A phenylalanine on a helix, with leucines, acidic side chains and arginines for neighbours, is the landmark of this binding site. It belongs to an HTH marR-type domain-containing protein from Actinomycetes, and the binder is an antibody Fv.

Target sequence: MSHPRKNLDTLIHSPVRFSLMAALQNLEDVDFRFLAELLEVSDSTLSQSLTALSDAGLITIRKEPAGRRVRTWVGLTTEGKDAFARHLATLRAILDAGQETTPSAEPPERTTP

Starting design: VH: QVQLQESGPGLVKPSETLSLTCTVSGFSISIFLWHWVRQAPGKGLEWLGVILFNGRPVYNTPFTSRLTISVDTSKNQFSLKLSSVTAADTAVYYCARNLNYYLDHWGQGTLVTVSS VL: EIVLTQSPDFQSVTPKEKVTITCRASQSVDDSVHWYQQKPDQSPKLLIKHGSTLESGIPSRFSGSGSGTDFTLTINSLEAEDAATYYCQQYDGFRITFGQGTKLEIK

The two are predicted to dock like this:
Amino acid sequence: MSHPRKNLDTLIHSPVRFSLMAALQNLEDVDFRFLAELLEVSDSTLSQSLTALSDAGLITIRKEPAGRRVRTWVGLTTEGKDAFARHLATLRAILDAGQETTPSAEPPERTTP
Amino acid sequence: QVQLQESGPGLVKPSETLSLTCTVSGFSISIFLWHWVRQAPGKGLEWLGVILFNGRPVYNTPFTSRLTISVDTSKNQFSLKLSSVTAADTAVYYCARNLNYYLDHWGQGTLVTVSS
Amino acid sequence: EIVLTQSPDFQSVTPKEKVTITCRASQSVDDSVHWYQQKPDQSPKLLIKHGSTLESGIPSRFSGSGSGTDFTLTINSLEAEDAATYYCQQYDGFRITFGQGTKLEIK
Repeated sequence: MSHPRKNLDTLIHSPVRFSLMAALQNLEDVDFRFLAELLEVSDSTLSQSLTALSDAGLITIRKEPAGRRVRTWVGLTTEGKDAFARHLATLRAILDAGQETTPSAEPPERTTP
Repeated sequence: QVQLQESGPGLVKPSETLSLTCTVSGFSISIFLWHWVRQAPGKGLEWLGVILFNGRPVYNTPFTSRLTISVDTSKNQFSLKLSSVTAADTAVYYCARNLNYYLDHWGQGTLVTVSS
Repeated sequence: EIVLTQSPDFQSVTPKEKVTITCRASQSVDDSVHWYQQKPDQSPKLLIKHGSTLESGIPSRFSGSGSGTDFTLTINSLEAEDAATYYCQQYDGFRITFGQGTKLEIK
């Protein structure tokens, strides 16, 4: 039996990437500049994080013309939503493991006939 | 589905403080940008300010000395206080959510009348 | 501070006419101008986002165009229900500015 921390998604488990995926929950596409402002990160930091998540299939990146510039839209894939949910479940399992020394907790069966 | 609802007294005496609360349902207040906008009778929309998810406000310049916007994440609410009010502060007050640089959800608005 | 100036302030219009409302920004805002419709005694309602993208549920007779400093809202065949006040809006560094409004009335 392995400690639940070993199931953490190391790609998601960084301050910026975790915050980015959390911000994208339950949303349609979000503008790149708006997301950088919301997360208080530089364009380069956000771009690196988006590239990592996109390479793993967790987000979509869609570009379209916007006058003389290119507008970049970011959203979660179905896989991204599922991966984030599993990561949250792992965090919850880690919290629960830290509480198992409580006497009132239901421990695993300790006796066998 | 995100819903916003303004609440507070509809009548405030001159020189007192106008106080309003916006209750947000269907979404966590701690992720987005939350604005107050007002509209005096027969006039246009006037932006008052915004509260960021980290609790930092940004105020429209004429209101910097009188306006306080705050957030209570435990109640999923953000609030407005405008001190030293006059009849010029009589308006419908709206709360709104900012997504992608536009206000995609608005409250119904609440009329606040400043009168003796 | 970015100032948005709408034109005209007021227009009396006939149903089925084409109506054009302009919004000029004091400095370039790319295509980040958004349009709202406000009917009497109602909250503003988002019509057009990012210069030209129609919000879901908005009739196709509404359209937006422009970039940089000059933006337009067009109603291609005005209906009586379109009598309202229209506002353009921009965003810069967490600050929002609205145009002064354009009121459309039916003759």

Every structure here, and every gain, loss or tie, comes from computation rather than measurement. Residues are numbered sequentially along each chain, not by an antibody scheme.

At the start, that phenylalanine, target Phe34, lies against heavy-chain Leu33 and Tyr101, while light-chain aspartates pair with target Arg33, Arg69 and Arg71. Each candidate is compared with the parent sequence, meaning the best design so far.

## Candidate 1

Q: What happens with heavy-chain I31L and light-chain D30W + Y91R?

A: The set is predicted to be neutral, so the parent sequence stays. Light-chain Arg91 turns a hydrogen bond with target Glu37 into a salt bridge, but the tryptophan gives up salt bridges to target Arg33 and Arg69. Heavy-chain position 31 also loses its packing against target Ala23. Gains and losses may simply cancel.

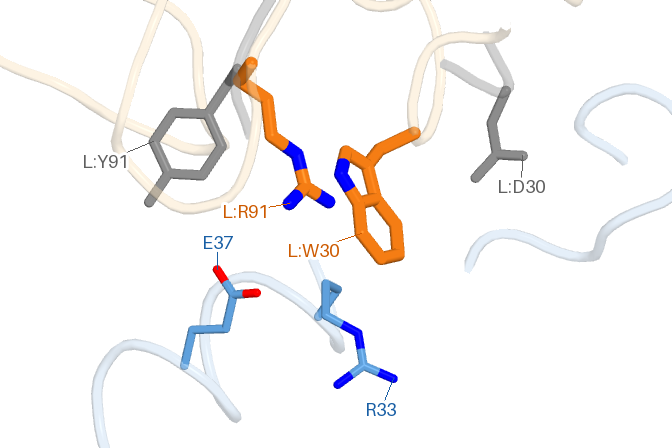
Light-chain D30W + Y91R near target Arg33 and Glu37, with the old binder overlaid on the new pose, old side chains in gray, new ones in orange and target residues in blue. These views use one predicted model apiece and draw its polar contacts as dashes; a bond that most other predictions lack is treated as absent in the text.

## Candidate 2

Q: How does heavy-chain F53N + light-chain S32D fare?

A: Computed binding goes up, and both mutations are carried forward. The asparagine still rests against target Leu38 and adds a hydrogen bond to its backbone. Where the serine only grazes target Arg71, the aspartate forms a salt bridge. Both changes make chemical sense, though neither is tested alone.

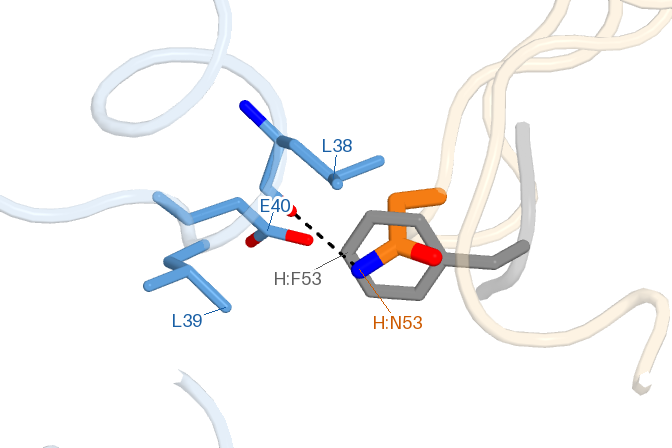
Heavy-chain F53N beside target Leu38, Leu39 and Glu40.

## Candidate 3

Q: What about heavy-chain Y101G + light-chain D30Y?

A: Predicted affinity is lower, and the pair is dropped. Heavy-chain Tyr101 packs against target Asp31 and Phe34, hydrogen bonding to the former and to the backbone of the latter; glycine hardly reaches the target. The new light-chain tyrosine still touches target Arg69 but cannot form the salt bridge. Either loss could be responsible.

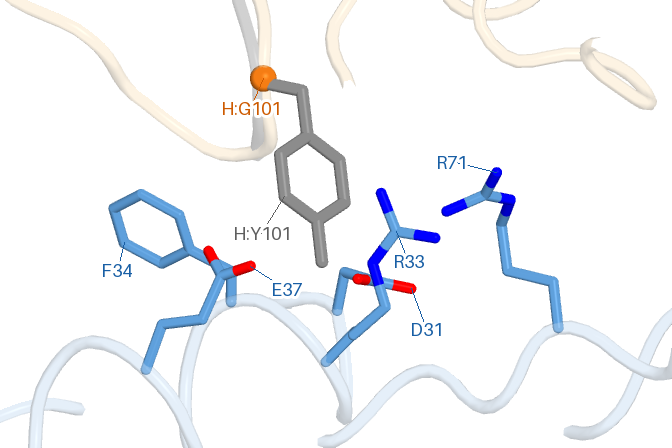
Heavy-chain Y101G with target Asp31, Arg33, Phe34 and Glu37.

## Candidate 4

Q: What does heavy-chain N53L do?

A: Computed binding is essentially unchanged, and the asparagine stays. Leucine keeps the contact with target Leu38 but has no side-chain group to bond to its backbone. That hydrogen bond therefore seems dispensable, at least when a nonpolar side chain takes over.

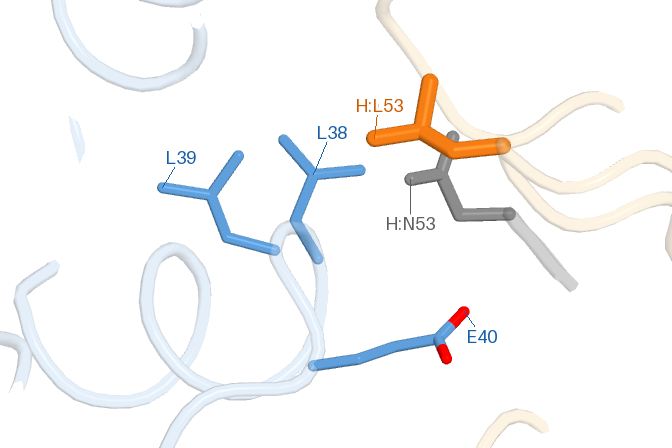
Heavy-chain N53L next to target Leu38, Leu39 and Glu40.

## Candidate 5

Q: How does heavy-chain I31T compare?

A: It is inferior by the score and is set aside. Isoleucine sits against target Ala23, whereas the smaller, more polar threonine finds no stable partner. A new contact between heavy-chain Phe27 and target Asn26 apparently does not compensate in this parent sequence.

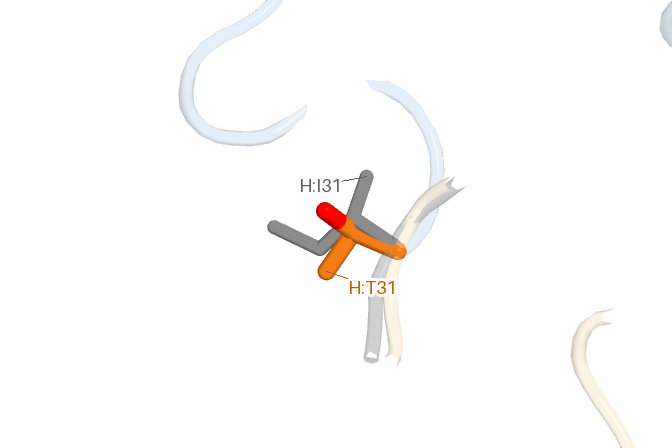
Heavy-chain I31T, with the old binder overlaid on the new pose and no target residue near enough to draw.

## Candidate 6

Q: What follows from heavy-chain F32V + R97D?

A: The pair is expected to reduce affinity sharply and is not kept. In the parent sequence, heavy-chain Phe32 lies against target Leu27 and Phe34, and heavy-chain Arg97 just brushes that leucine. The candidate cannot be placed reliably on the target, so lost packing and the charge reversal are only possible causes.

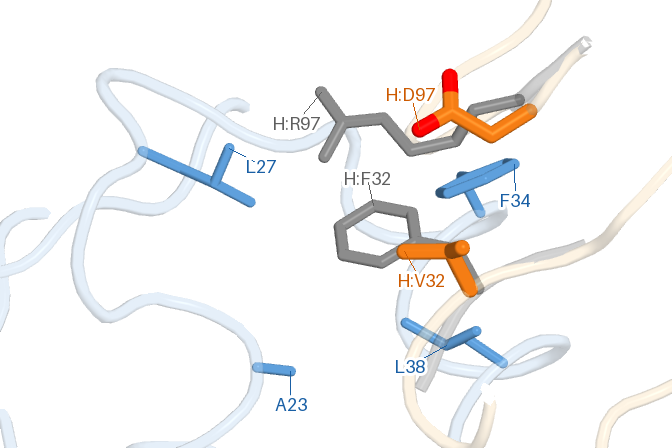
Heavy-chain F32V + R97D superimposed on the earlier pose, with target Ala23, Leu27, Phe34 and Leu38.

## Candidate 7

Q: What is the effect of heavy-chain L99K?

A: Computed binding goes down, so leucine remains. It lightly touches target Leu27, Val30 and Phe34. Lysine makes similarly glancing contacts and approaches target Glu28 and Asp29 without forming a salt bridge. An unpaired charge beside a nonpolar patch may cost more than heavy-chain Phe32 gains from new packing against target Val30 and Leu38.

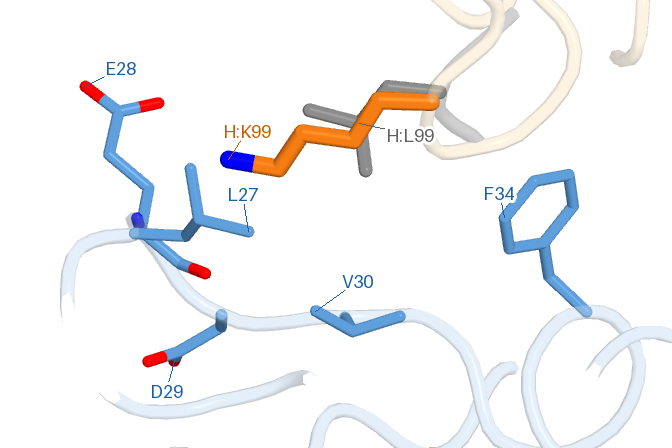
Heavy-chain L99K among target Leu27, Glu28, Asp29, Val30 and Phe34.

## Candidate 8

Q: Where do heavy-chain I31A and light-chain H50W + F94Y lead?

A: They are predicted to be strongly deleterious, and none is retained. The original isoleucine meets target Ala23, the histidine lies against target Arg71 and Trp73, and the phenylalanine touches target Glu37. A bulky tryptophan might crowd its neighbours, but with no trustworthy model of this complex, the contacts cannot settle the cause.

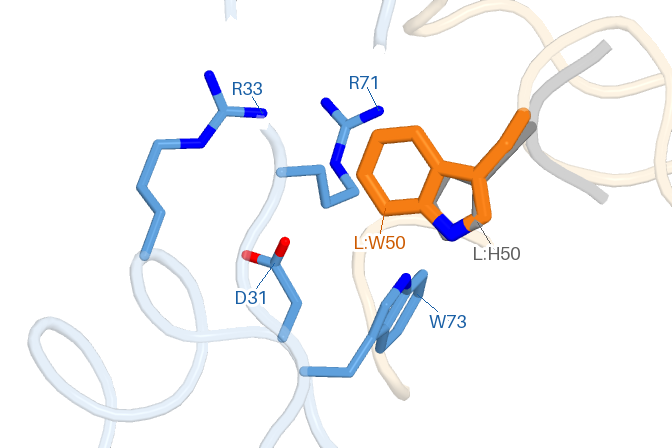
Light-chain H50W with target Asp31, Arg33, Arg71 and Trp73.

## Candidate 9

Q: How does heavy-chain I31T + F32P + N53L turn out?

A: Predicted affinity is much higher, and this becomes the parent sequence. Threonine keeps the contact with target Ala23, proline touches target Leu27 but not Phe34, and leucine rests on target Leu38 without the backbone hydrogen bond. Elsewhere, heavy-chain Phe27 gains packing against target Asn26, heavy-chain Leu99 against target Val30, and light-chain Tyr91 against target Phe34.

Alone, I31T is predicted to be deleterious and N53L neutral, which points to the proline or to the combination. Proline restricts the backbone and may settle the loop into a better-fitting shape, but it is never tested by itself.

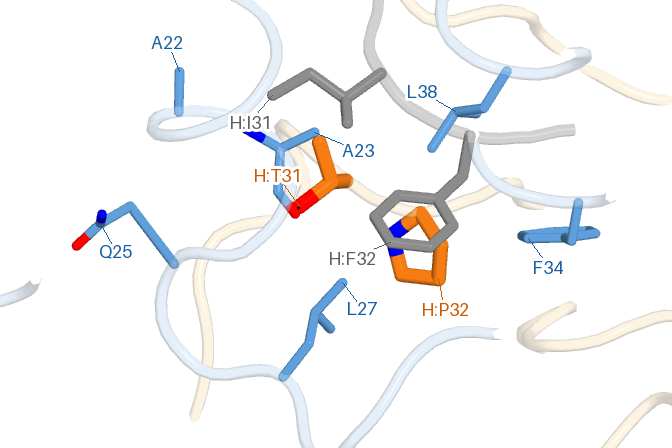
Heavy-chain I31T + F32P near target Ala23, Leu27, Phe34 and Leu38.

## Candidate 10

Q: What does light-chain Y91S do?

A: It is expected to enhance affinity and joins the parent sequence. The local contacts do not explain why: tyrosine packs against target Phe34 and Glu37 and hydrogen bonds to the latter, while serine makes no lasting contact.

Removing the ring may let the heavy chain resettle. Heavy-chain Thr31, Pro32 and Asn100 gain packing against target Leu27, Phe34 and Asp31, respectively, although heavy-chain Asn98 lets go of target Phe34 and heavy-chain Tyr101 of target Asp31.

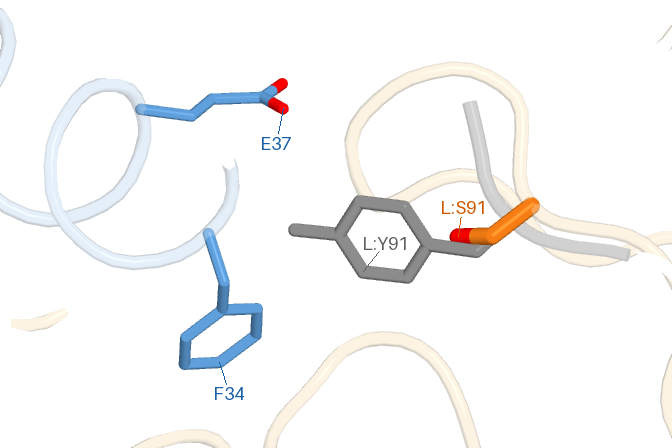
Light-chain Y91S beside target Phe34 and Glu37.

## Candidate 11

Q: And light-chain D30S?

A: Predicted affinity is about the same, so the aspartate stays. By now it only skims target Arg33 and Arg69, while serine uses its backbone to hydrogen bond to target Arg33. Light-chain Asp31 gains a salt bridge to that arginine as light-chain Asp32 loses its bridge to target Arg71, which looks like an even trade.

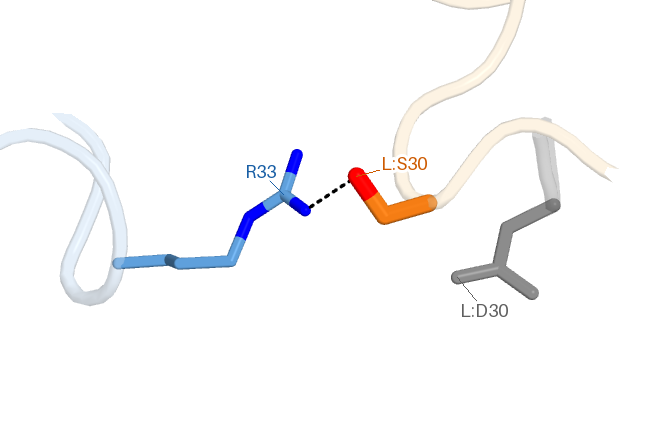
Light-chain D30S and target Arg33, with the old binder overlaid on the new pose.

## Candidate 12

Q: How does heavy-chain Y101M + light-chain H50Y rank?

A: It is far inferior by the score and is discarded. In the current parent sequence, heavy-chain Tyr101 hydrogen bonds to target Glu37 and to the backbone of target Arg33 and Phe34. Methionine preserves the packing but none of these bonds. The new light-chain tyrosine adds a hydrogen bond to target Asp31 and contact with target Trp73, apparently too little in return.

Farther away, heavy-chain Thr31 leaves target Leu27, heavy-chain Pro32 leaves target Phe34, and heavy-chain Arg97 loses a salt bridge with target Glu28.

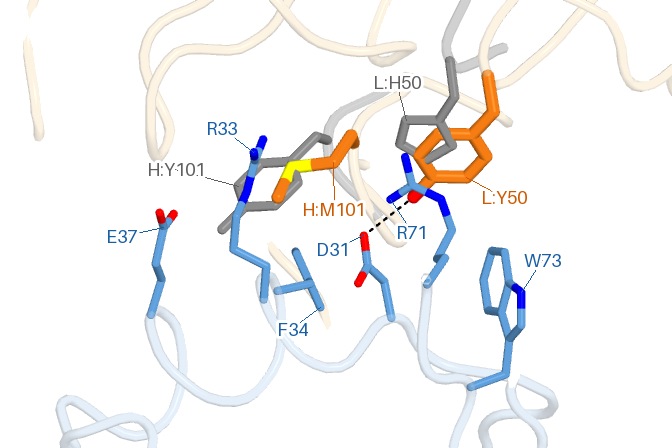
Heavy-chain Y101M + light-chain H50Y with target Asp31, Arg33, Phe34, Glu37, Arg71 and Trp73.

## Candidate 13

Q: What comes of heavy-chain L99F + Y101W?

A: Computed binding goes down steeply, and the parent sequence stands. Phenylalanine exchanges contact with target Phe34 for target Leu27. Tryptophan still lies along the helix and bonds to target Asp31, but lacks tyrosine's hydrogen bonds to the helix backbone and target Glu37. The same outlying contacts vanish as in candidate 12, suggesting that the larger rings shift the heavy chain.

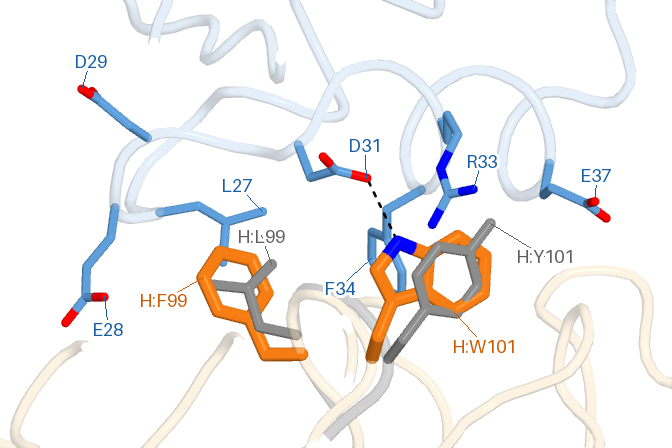
Heavy-chain L99F + Y101W near target Leu27, Glu28, Asp31, Arg33, Phe34 and Glu37.

## Candidate 14

Q: What about heavy-chain Y101V with light-chain D32Y + F94A?

A: Predicted affinity is far lower, and all three are dropped. The mutations remove the hydrogen-bonding tyrosine, the charge that pairs with target Arg33 and Arg71, and a ring covering target Phe34, Glu37 and Leu38. No dependable binding geometry emerges, so the blame cannot be divided.

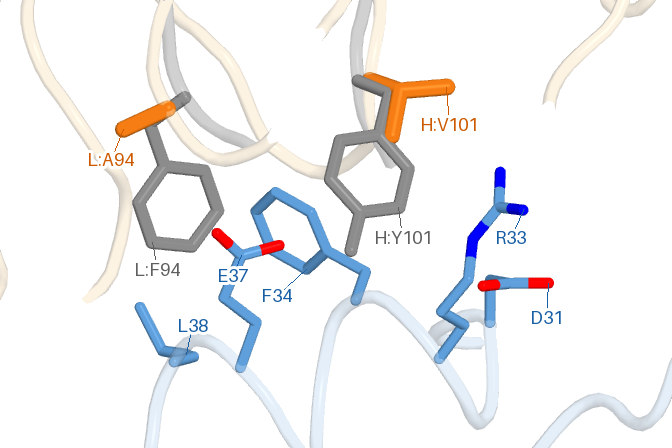
Heavy-chain Y101V + light-chain F94A superimposed on the earlier pose, with target Arg33, Phe34, Glu37 and Leu38.

## Candidate 15

Q: How does heavy-chain N100V + light-chain D30N fare?

A: The pair is predicted to be highly deleterious and goes no further. Heavy-chain Asn100 hydrogen bonds to the backbone of target Asp29 and Asp31, which a valine side chain cannot do. Since light-chain position 30 tolerates serine, the valine is the likelier cause, though it is not isolated and the candidate's placement is uncertain.

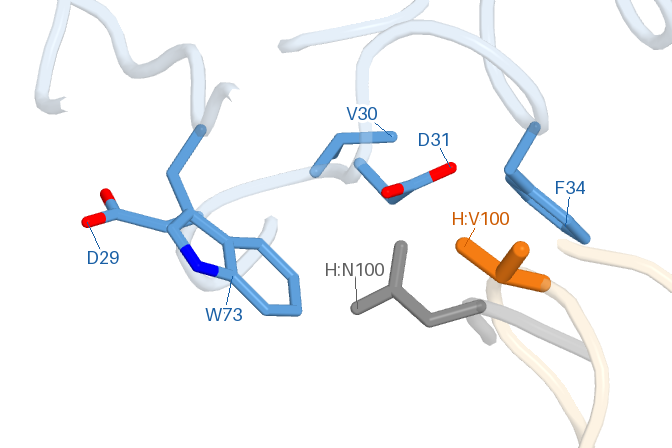
Heavy-chain N100V superimposed on the earlier pose, with target Asp29, Val30, Asp31, Phe34 and Trp73.

## Candidate 16

Q: What is the result of heavy-chain R97K + light-chain H50D?

A: These mutations are expected to reduce affinity and are left behind. The aspartate adds a salt bridge with target Arg71, but lysine, despite its positive charge, fails to keep arginine's bridge to target Glu28. Heavy-chain Pro32 also loses its packing against target Leu27 and Phe34. Arginine's longer reach may help hold this side of the interface together.

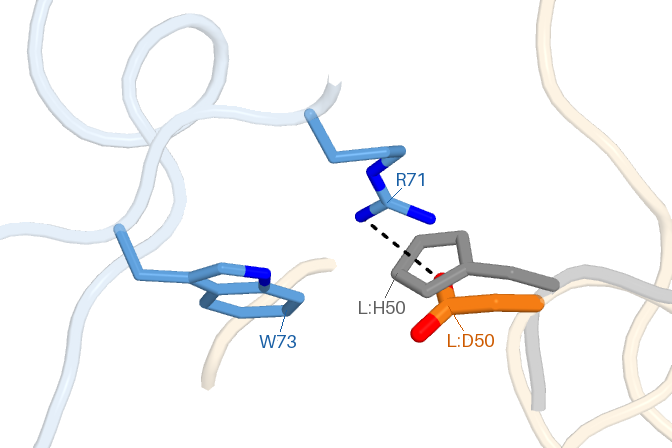
Light-chain H50D beside target Arg71 and Trp73.

## Candidate 17

Q: What happens with heavy-chain F27D + Y101F?

A: Computed binding goes down by a wide margin, so neither is adopted. Aspartate abandons the ring's contacts with target Asn26 and Leu27. At heavy-chain position 101, phenylalanine keeps the packing but, lacking a hydroxyl, loses the hydrogen bonds. Both changes plausibly contribute, as may the loss of the salt bridge to target Glu28.

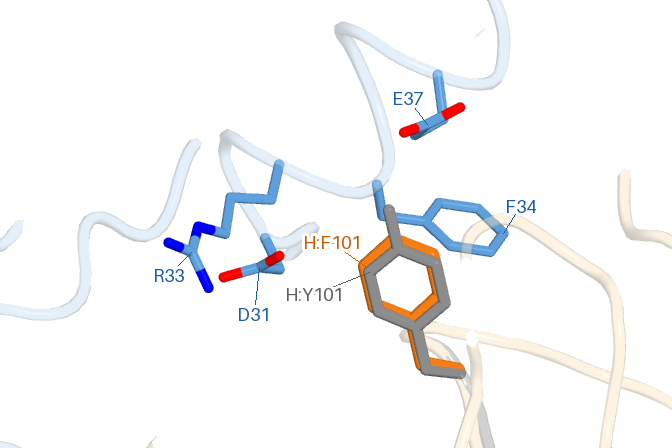
Heavy-chain Y101F with target Asp31, Arg33, Phe34 and Glu37.

## Candidate 18

Q: How does heavy-chain N100H + light-chain D31Q compare?

A: By the score it is greatly inferior, and the parent sequence is retained. Histidine packs against target Val30, Phe34 and Trp73 but misses asparagine's hydrogen bonds to the loop backbone. Glutamine replaces salt bridges to target Arg69 and Arg71 with a hydrogen bond to the latter. Merely staying polar seems insufficient at one or both positions.

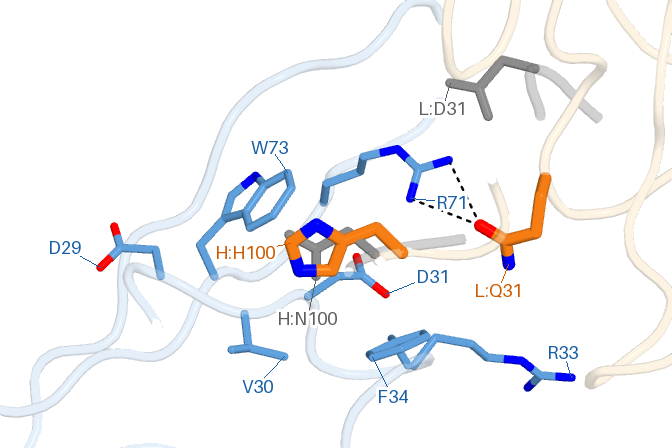
Heavy-chain N100H + light-chain D31Q among target Asp29, Val30, Asp31, Phe34, Arg71 and Trp73.

## The overall result

The best design is candidate 10, carrying heavy-chain I31T + F32P + F53L and light-chain S32D + Y91S relative to the start. Its predicted affinity is far higher than the starting design's, and its interface is modelled with confidence.

Final design: VH: QVQLQESGPGLVKPSETLSLTCTVSGFSISTPLWHWVRQAPGKGLEWLGVILLNGRPVYNTPFTSRLTISVDTSKNQFSLKLSSVTAADTAVYYCARNLNYYLDHWGQGTLVTVSS VL: EIVLTQSPDFQSVTPKEKVTITCRASQSVDDDVHWYQQKPDQSPKLLIKHGSTLESGIPSRFSGSGSGTDFTLTINSLEAEDAATYYCQQSDGFRITFGQGTKLEIK

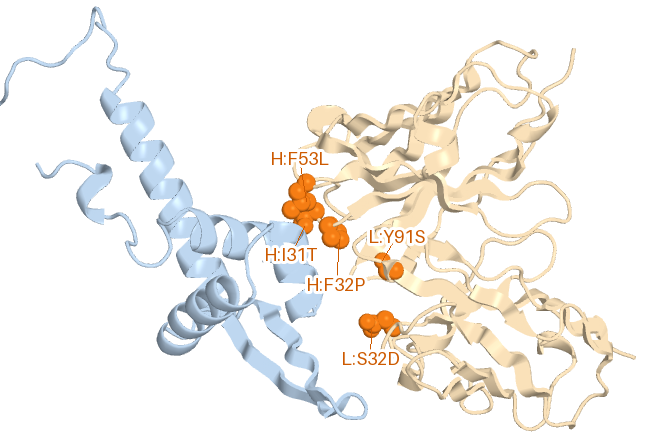
The final complex, with the target in pale blue, the binder in pale orange and side chains that differ from the start as orange spheres.

## What this target wants

The predictions favor nonpolar cover for target Leu27, Val30, Phe34 and Leu38, supplied by heavy-chain Phe27, Pro32, Leu33, Leu53 and Leu99 and light-chain Phe94. Bigger is not always better: serine outranks tyrosine at light-chain position 91, and heavy-chain Thr31 and Pro32 do well as part of a combination.

They also favor specific polar partners. Heavy-chain Asn100 and Tyr101 hydrogen bond to the target's backbone, light-chain Asp31 and Asp32 meet target Arg33, Arg69 and Arg71, and heavy-chain Arg97 pairs with target Glu28. Heavy-chain position 53 and light-chain position 30 appear more forgiving.

The predictions argue against lysine at heavy-chain position 99 and against neutralizing light-chain Asp31 or Asp32. Every candidate that replaces heavy-chain Arg97, Asn100 or Tyr101, or light-chain His50 or Phe94, also ranks lower. Apart from the lysine, these warnings rest on combined mutations, with the most repeated evidence supporting tyrosine at heavy-chain position 101.